# A nanobody against a DUF960 family protein

The target is a DUF960 family protein from Agrilactobacillus, or possibly one domain of it: MSEPENIVSHAVAYATPHFFIQLLWTYIESLQLENVRPADIQYFSICQKHDLCTIQLDQQTPKVHFKWQIKLINDQLQLPENLVLVNQDQRHILCLPHEVAEYQDFN

The starting binder is a 117-residue nanobody: EVQLVESGGGLVQPGGSLRLSCVGSGRFSNNHFNGWYRQAPGQEPEFLARIVTYDATYYADSVKGRFTISRDLAKSTVYLQMDYLKPEDTAVYYCNAYDMSTKRRAWGQGTQVTVSS

Co-folded model of the target and the binder:
Amino acid sequence: MSEPENIVSHAVAYATPHFFIQLLWTYIESLQLENVRPADIQYFSICQKHDLCTIQLDQQTPKVHFKWQIKLINDQLQLPENLVLVNQDQRHILCLPHEVAEYQDFN
Amino acid sequence: EVQLVESGGGLVQPGGSLRLSCVGSGRFSNNHFNGWYRQAPGQEPEFLARIVTYDATYYADSVKGRFTISRDLAKSTVYLQMDYLKPEDTAVYYCNAYDMSTKRRAWGQGTQVTVSS
């Protein structure tokens, strides 16, 4: 049984440091250990204050909220404040909020 | 297969503190998630805290603000600092390691924590 493919939109890849994208994927994997069923759409909120980065994940069905905190080596990183994960049978697509419609027609 | 050994459990007064340690037989890396769970008699195991890639952490609501997970990858050791302990924290505490590259989990044998006057 193959694992779903993790995909990043070009806009996210351009705007987001690679290590941070990998970190978000590890957070999603860690939710599997908590038996969280991913919704079709999951929302990341990212807030950086000094060296502390708070990352929140929200979904509605089932309703779930998670919060991770990390100390960043570079407290002046340019990070997107909002990202969206679109979950499909064979793919997980990390994109910007305004890109969601583009990926929902993808089969 | 990684073997895990917890230590630091014991009897402590309400309001007291304990620090648990979990040593792995192999090295932990940035590809490992390390976690702590507890189980009281007749209850299902309860997730407490996890430390993941780049030492990002998250906690169950029941222990947020009182418990702190940390780790030293060079020493293959995971810690759980427990402050403001309450009688309801009485349980066997287990550490867990998850290897992202192999998708395998390992569990320790547990260490008893008893909070009682």

## The site

The target offers a helical surface, including Thr26, Tyr27, Glu29, Ser30, Leu33 and Glu34, beside a strand running from Phe66 to Ile70. The nanobody's CDR2 spans helix and strand, while its CDR3 and Phe33 of CDR1 lie against the helix around target Glu29. Numbering is sequential along each chain and follows no antibody scheme.

However plausible they look, all structures and binding effects here are computed, and none is measured. Each candidate is built from the incumbent, the best design so far, and compared with it.

## Candidate 1: V52Y/T57F

V52Y/T57F is expected to reduce affinity. In the incumbent's CDR2, Val52 rests against target Tyr27, and Thr57 forms a backbone hydrogen bond with target Gln69. The candidate cannot be placed reliably on the target. Introducing two aromatic rings may crowd the loop, but neither can be blamed individually. The starting design remains the incumbent.

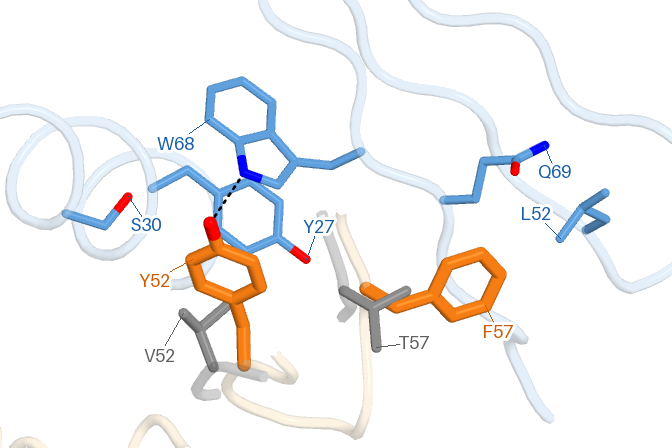
V52Y/T57F, with old side chains in gray, new ones in orange, and target residues, including Tyr27, Ser30 and Gln69, in blue. The close-ups each come from a single predicted structure, whose polar contacts are dashed; the text counts only contacts that most of the models share.

## Candidate 2: T57M/Y58L

T57M/Y58L is expected to leave affinity about the same. In CDR2, Met57 loses the backbone bond to target Gln69 and only grazes target Lys67. Tyr58 covered target Ser30, Glu34, Phe66 and Trp68, whereas the smaller Leu58 keeps just Phe66. New hydrogen bonds may compensate, from binder Tyr37 to target Glu34 and from binder Arg50 to the backbone of target Ser30. The incumbent stays.

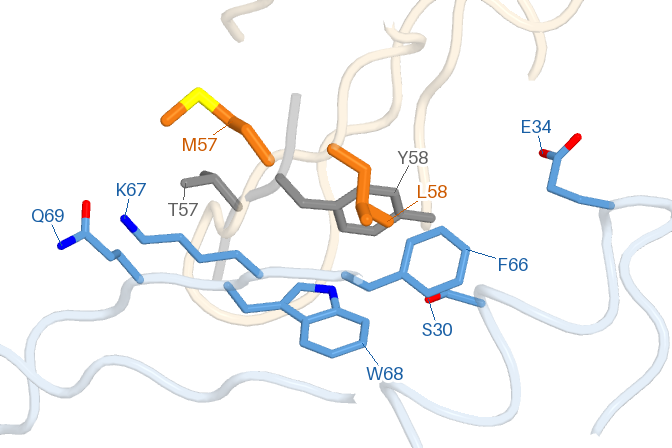
T57M/Y58L beside target Glu34, Phe66, Lys67, Trp68 and Gln69.

## Candidate 3: M100N/K103Y

The CDR3 pair M100N/K103Y is expected to weaken binding. Binder Met100 lies against target Thr26 and Glu29, and binder Lys103 forms a salt bridge with that glutamate. Asparagine offers less nonpolar surface and tyrosine has no positive charge, so either could explain why no dependable binding mode emerges. Both are discarded.

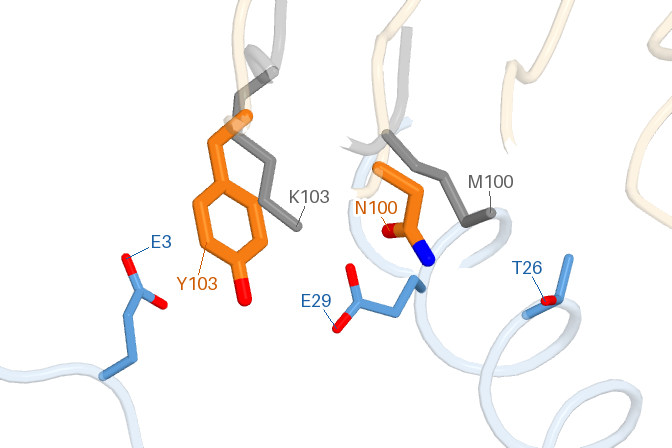
M100N/K103Y near target Thr26 and Glu29.

## Candidate 4: F33M/Y58D

Lower affinity is expected for F33M/Y58D. In the incumbent, Phe33 of CDR1 covers target Thr26, Glu29 and Ser30, while Tyr58 of CDR2 bridges helix and strand. The candidate's position on the target is uncertain. It gives up both rings and could bring a negative charge near target Glu34, though these effects cannot be separated. The incumbent is unchanged.

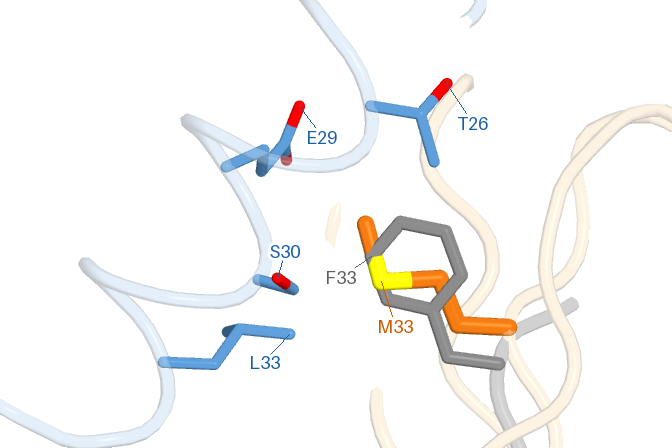
F33M with target Thr26, Glu29, Ser30 and Leu33.

## Candidate 5: K103Y

On its own, K103Y is expected to reduce affinity greatly. Tyrosine cannot reproduce the salt bridge from binder Lys103 to target Glu29, and no trustworthy complex is obtained. Since nothing else is mutated, the likely inference is that this charge pair helps anchor CDR3. Lysine stays.

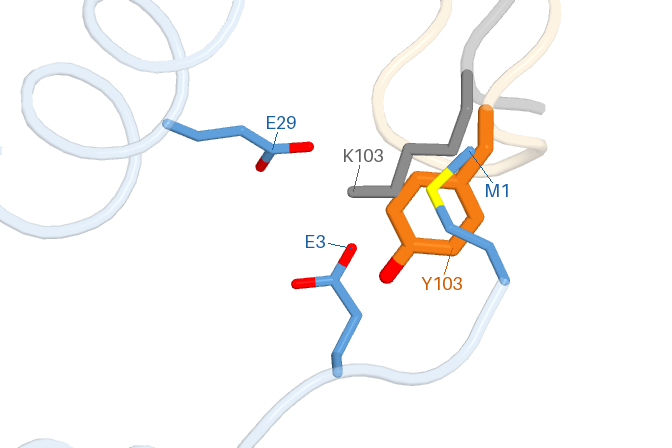
K103Y with target Met1, Glu3 and Glu29.

## Candidate 6: V52L/Y54L

V52L/Y54L is expected to enhance affinity. In CDR2, Val52 touched only target Tyr27, but the longer Leu52 also reaches Ser30 and Trp68. Tyr54 lay against target Phe19, and Leu54 adds Leu23 and Ile70. Binder Thr53 also gains a backbone hydrogen bond to target Tyr27, although binder Tyr58 loses touch with target Trp68.

The leucines appear to fit the largely nonpolar surface between helix and strand more closely. They share the credit, and this candidate becomes the incumbent.

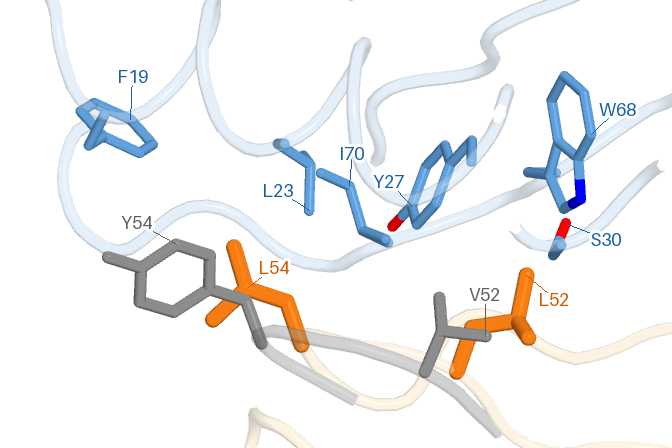
V52L/Y54L among target Phe19, Leu23, Tyr27, Ser30, Trp68 and Ile70.

## Candidate 7: K103Y

In the new incumbent, K103Y is expected to lower affinity. Binder Tyr103 only brushes target Glu29, where lysine made a salt bridge. Nearby, binder Tyr98 loses its packing against Glu29 and its hydrogen bond to target Gln32, suggesting that these CDR3 residues support each other. The mutation is dropped.

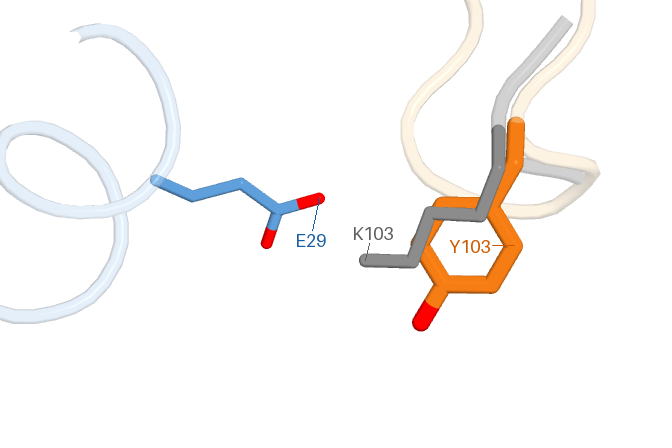
K103Y next to target Glu29.

## Candidate 8: Y58R

An affinity gain is expected from Y58R. In the incumbent's CDR2, Tyr58 touches target Glu34 and hydrogen-bonds to it. Arg58 turns that bond into a salt bridge and also lies against target Phe66. Arginine probably suits this spot because its charged tip complements the acid while its long side chain packs against the ring. Although binder Arg105 loses contact with target Leu33, this is the new incumbent.

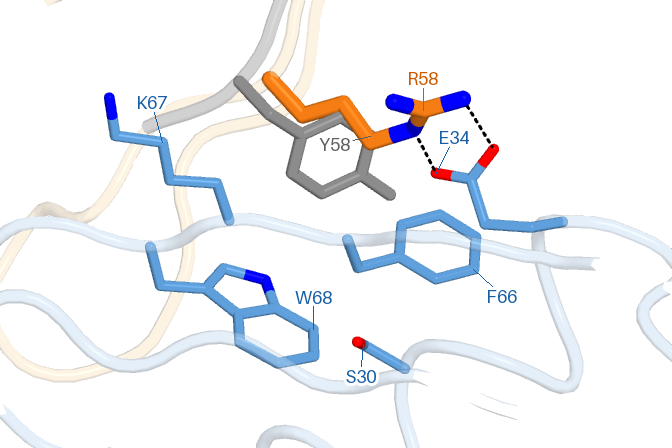
Y58R with target Ser30, Glu34, Phe66 and Trp68.

## Candidate 9: Y98R

Y98R is expected to cut affinity sharply. Tyr98 of CDR3 hydrogen-bonds to target Glu29 and packs against both Glu29 and Leu33. With arginine, the binder finds no convincing placement. A nearby acid is evidently not enough to justify a positive charge, perhaps because a flexible chain cannot replace the flat ring. Tyrosine is retained.

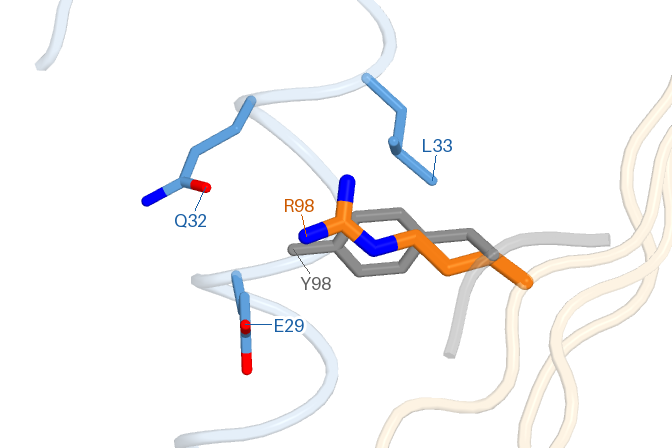
Y98R facing target Glu29, Gln32 and Leu33.

## Candidate 10: T53D/A56K

A large drop in affinity is expected for T53D/A56K. In CDR2, Thr53 touches target Leu23 and hydrogen-bonds to Thr26 and, through backbone, to Tyr27. Binder Ala56 nestles against target Tyr27 and Trp68. The candidate yields no reliable complex. Burying charges here may be costly, and lysine may not fit where alanine sits, but either mutation could be responsible. Neither is kept.

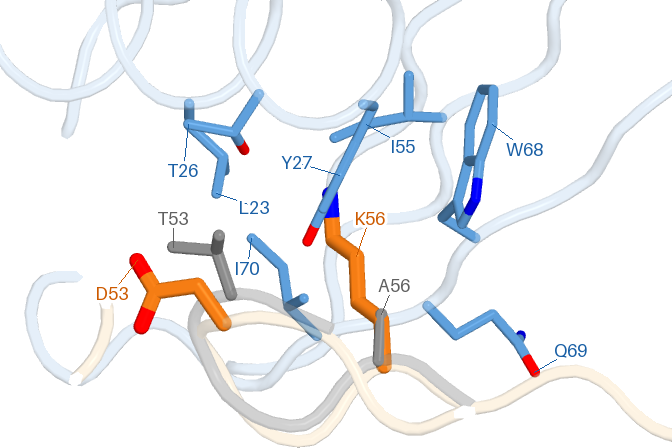
T53D/A56K laid onto the incumbent's pose, with target Leu23, Thr26, Tyr27 and Trp68.

## Candidate 11: L54D/R58Y

L54D/R58Y is expected to reduce affinity substantially. In CDR2, Asp54 keeps the leucine's contacts with target Leu23 and Ile70 and adds a hydrogen bond to Tyr27, but it sets a charge against nonpolar side chains. Tyr58 packs on target Ser30, Phe66 and Trp68 while surrendering the Glu34 salt bridge. Binder Thr53 also loses its bond to target Thr26.

The reversion undoes a predicted gain, and shielding aspartate from water probably adds to the cost. The incumbent stands.

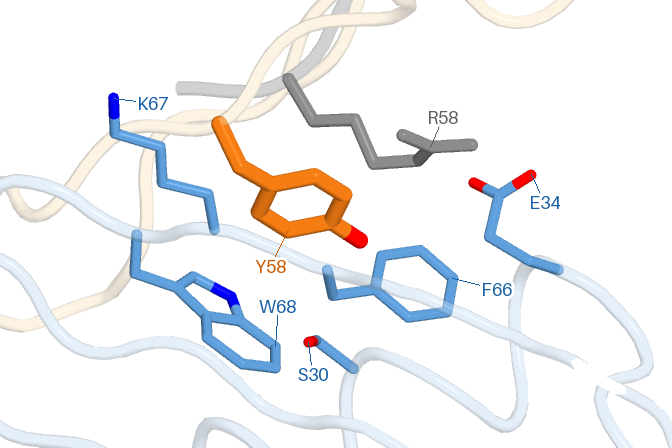
R58Y with target Ser30, Glu34, Phe66 and Trp68.

## Candidate 12: K103Y

With Arg58 present in the binder, K103Y is expected to weaken binding markedly. The lysine's packing and salt bridge with target Glu29 give way to glancing contacts with Glu29 and Gln32. Farther off, binder Thr53 loses its hydrogen bond to target Thr26. The changes in CDR2 apparently do not make this CDR3 charge dispensable, and Lys103 remains.

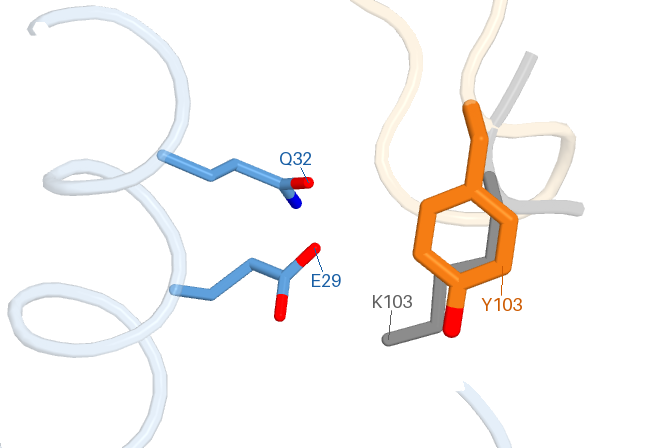
K103Y beside target Glu29 and Gln32.

## Candidate 13: T53K

Much lower affinity is expected with T53K. In CDR2, Lys53 preserves the contact with target Leu23 and the backbone bond to Tyr27, but merely packs against target Thr26, to which threonine hydrogen-bonded. The lost bond and a charge without an acidic partner may both matter, though the contacts change little for so large an effect. Thr53 is kept.

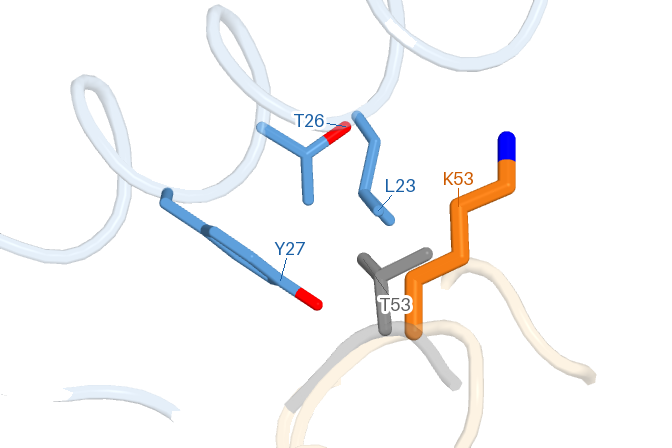
T53K against target Leu23, Thr26 and Tyr27.

## Candidate 14: H32Y/M100L

H32Y/M100L is expected to enhance affinity. Position 32 in CDR1 makes no lasting target contact as either histidine or tyrosine. In CDR3, Leu100 touches target Thr26 and Glu29, just as methionine did. Elsewhere, binder Arg58 trades packing on target Glu34 for Trp68 while keeping its salt bridge, and binder Leu52 loses target Ser30.

These contacts do not clearly explain the gain, and neither mutation is tested alone. Both pass into the new incumbent.

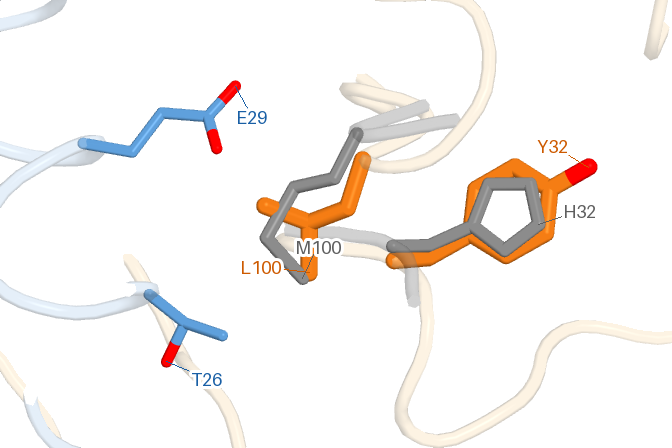
H32Y/M100L with target Thr26 and Glu29.

## Candidate 15: R50N/R58F

R50N/R58F is expected to reduce affinity greatly. Both CDR2 arginines form salt bridges with target Glu34, with Arg50 also touching target Leu33 and Arg58 touching Phe66 and Trp68. Asn50 makes no steady contact, and Phe58 keeps only Phe66. Binder Tyr37 gains a hydrogen bond to Glu34, but this seems a poor substitute for charge pairing. The arginines stay.

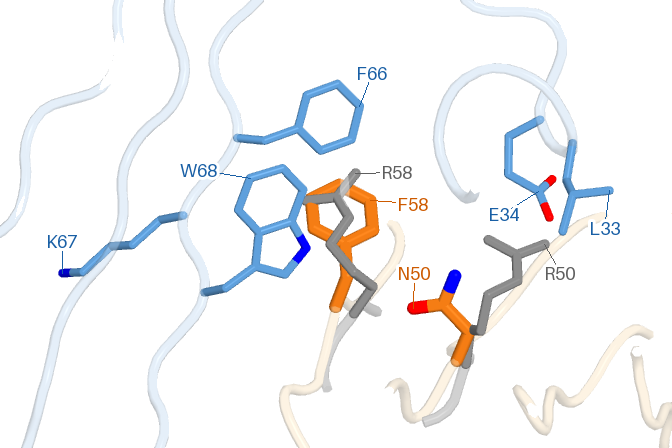
R50N/R58F around target Leu33, Glu34, Phe66 and Trp68.

## Candidate 16: R50K/Y98F

For R50K/Y98F, the expectation is a steep loss of affinity. Lysine keeps the charge of Arg50 in CDR2, but may not reach target Glu34 and Leu33 in the same way. Phenylalanine keeps the ring of Tyr98 in CDR3, but lacks the hydroxyl for hydrogen bonding to target Glu29 and Gln32. No credible complex emerges, so at least one of these conservative mutations seems poorly tolerated. Both are rejected.

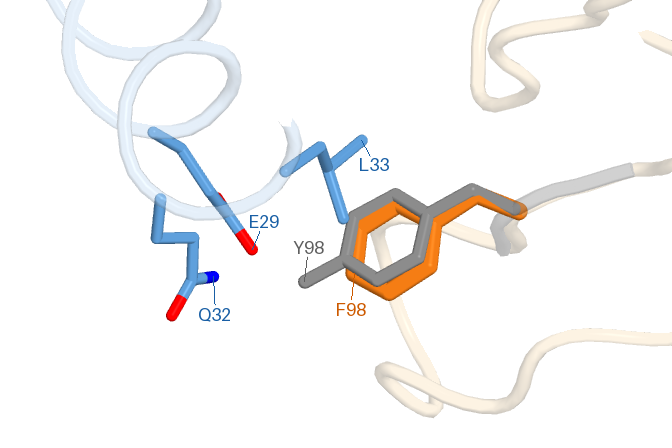
Y98F laid onto the incumbent's pose, with target Glu29, Gln32 and Leu33.

## Candidate 17: L52Y/Y98I

L52Y/Y98I is expected to lower affinity considerably. In CDR2, Tyr52 extends the leucine's contact with target Tyr27 to Ser30 and Trp68, and hydrogen-bonds to Glu34. In CDR3, however, Ile98 loses the bonds to target Glu29 and Gln32 and scarcely reaches Leu33. Binder Phe33 and Arg50 also lose contact with that leucine. The losses around position 98 look like the likelier cause, but Tyr52 is not cleared. The incumbent holds.

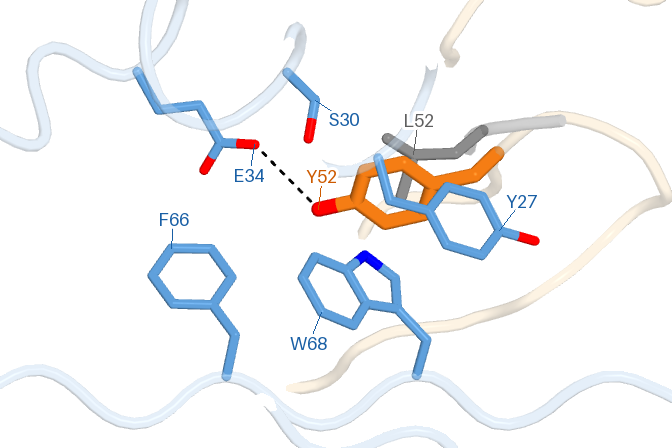
L52Y with target Tyr27, Ser30, Glu34 and Trp68.

## Candidate 18: R50H

R50H is expected to reduce affinity. In CDR2, His50 still packs against target Leu33, but the salt bridge to Glu34 disappears. Histidine is shorter than arginine and mostly uncharged at neutral pH, so this single mutation suggests that the bridge matters even with binder Arg58 present. Arg50 is retained.

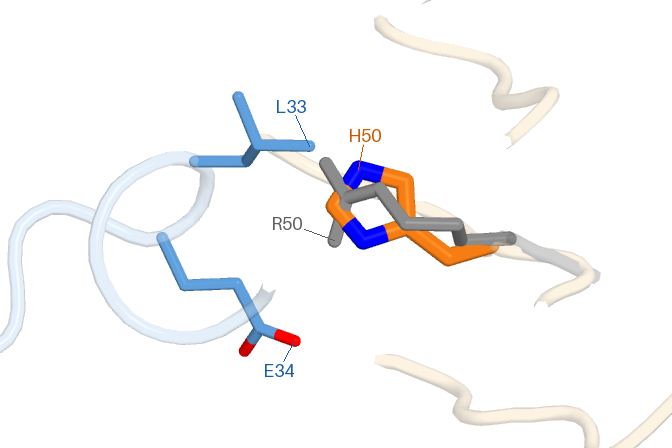
R50H beside target Leu33 and Glu34.

## Candidate 19: L52I/R105Q

Weaker binding is expected from L52I/R105Q. In CDR2, Ile52 adds target Ser30 and Trp68 to the leucine's contact with Tyr27, while Gln105 in CDR3 only skims target Leu33, as arginine did. Binder Thr53 loses its bond to target Thr26, and binder Arg58 shifts its packing from target Trp68 to Glu34. Isoleucine's earlier branching might disturb CDR2, but the lost charge at 105 could also contribute. Neither is adopted.

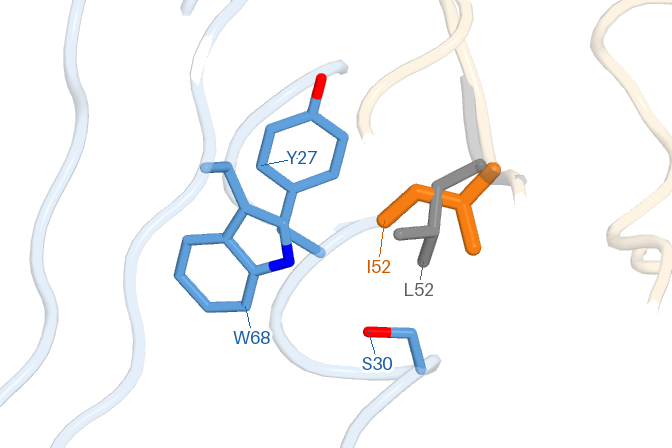
L52I with target Tyr27, Ser30 and Trp68.

## The resulting design

The best design is candidate 14, which carries H32Y/V52L/Y54L/Y58R/M100L. Its interface is modelled with confidence, and its affinity is expected to be far higher than that of the starting nanobody.

Its sequence is: EVQLVESGGGLVQPGGSLRLSCVGSGRFSNNYFNGWYRQAPGQEPEFLARILTLDATRYADSVKGRFTISRDLAKSTVYLQMDYLKPEDTAVYYCNAYDLSTKRRAWGQGTQVTVSS

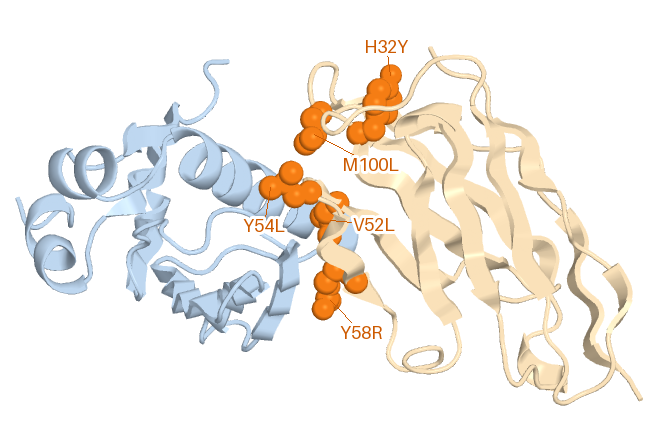
The final complex, with the target in pale blue, the binder in pale orange, and side chains that differ from the start as orange spheres.

## What this target wants from a binder

The predictions favor positive charges at the target's helical glutamates: binder Lys103 for Glu29, and binder Arg50 and Arg58 for Glu34. They also favor tyrosine at binder position 98, where the ring packs against target Glu29 and Leu33 and the hydroxyl can hydrogen-bond. Binder Phe33 and Leu100 cover the helix around target Thr26, although their separate contributions are unresolved.

Between the target's helix and strand, the predictions favor a compact, uncharged CDR2. The leucine pair at 52 and 54 meets target Tyr27, Leu23 and Ile70, binder Thr53 hydrogen-bonds to target Thr26, and little Ala56 sits against target Tyr27 and Trp68.

They argue against removing the salt bridges, replacing binder Tyr98, or putting lysine at 53. More tentatively, since those mutations come in pairs, they discourage aspartate at 53, 54 or 58, lysine at 56, and tyrosine at 52. Throughout, matching each side chain to the local chemistry appears to matter more than simply touching more of the target.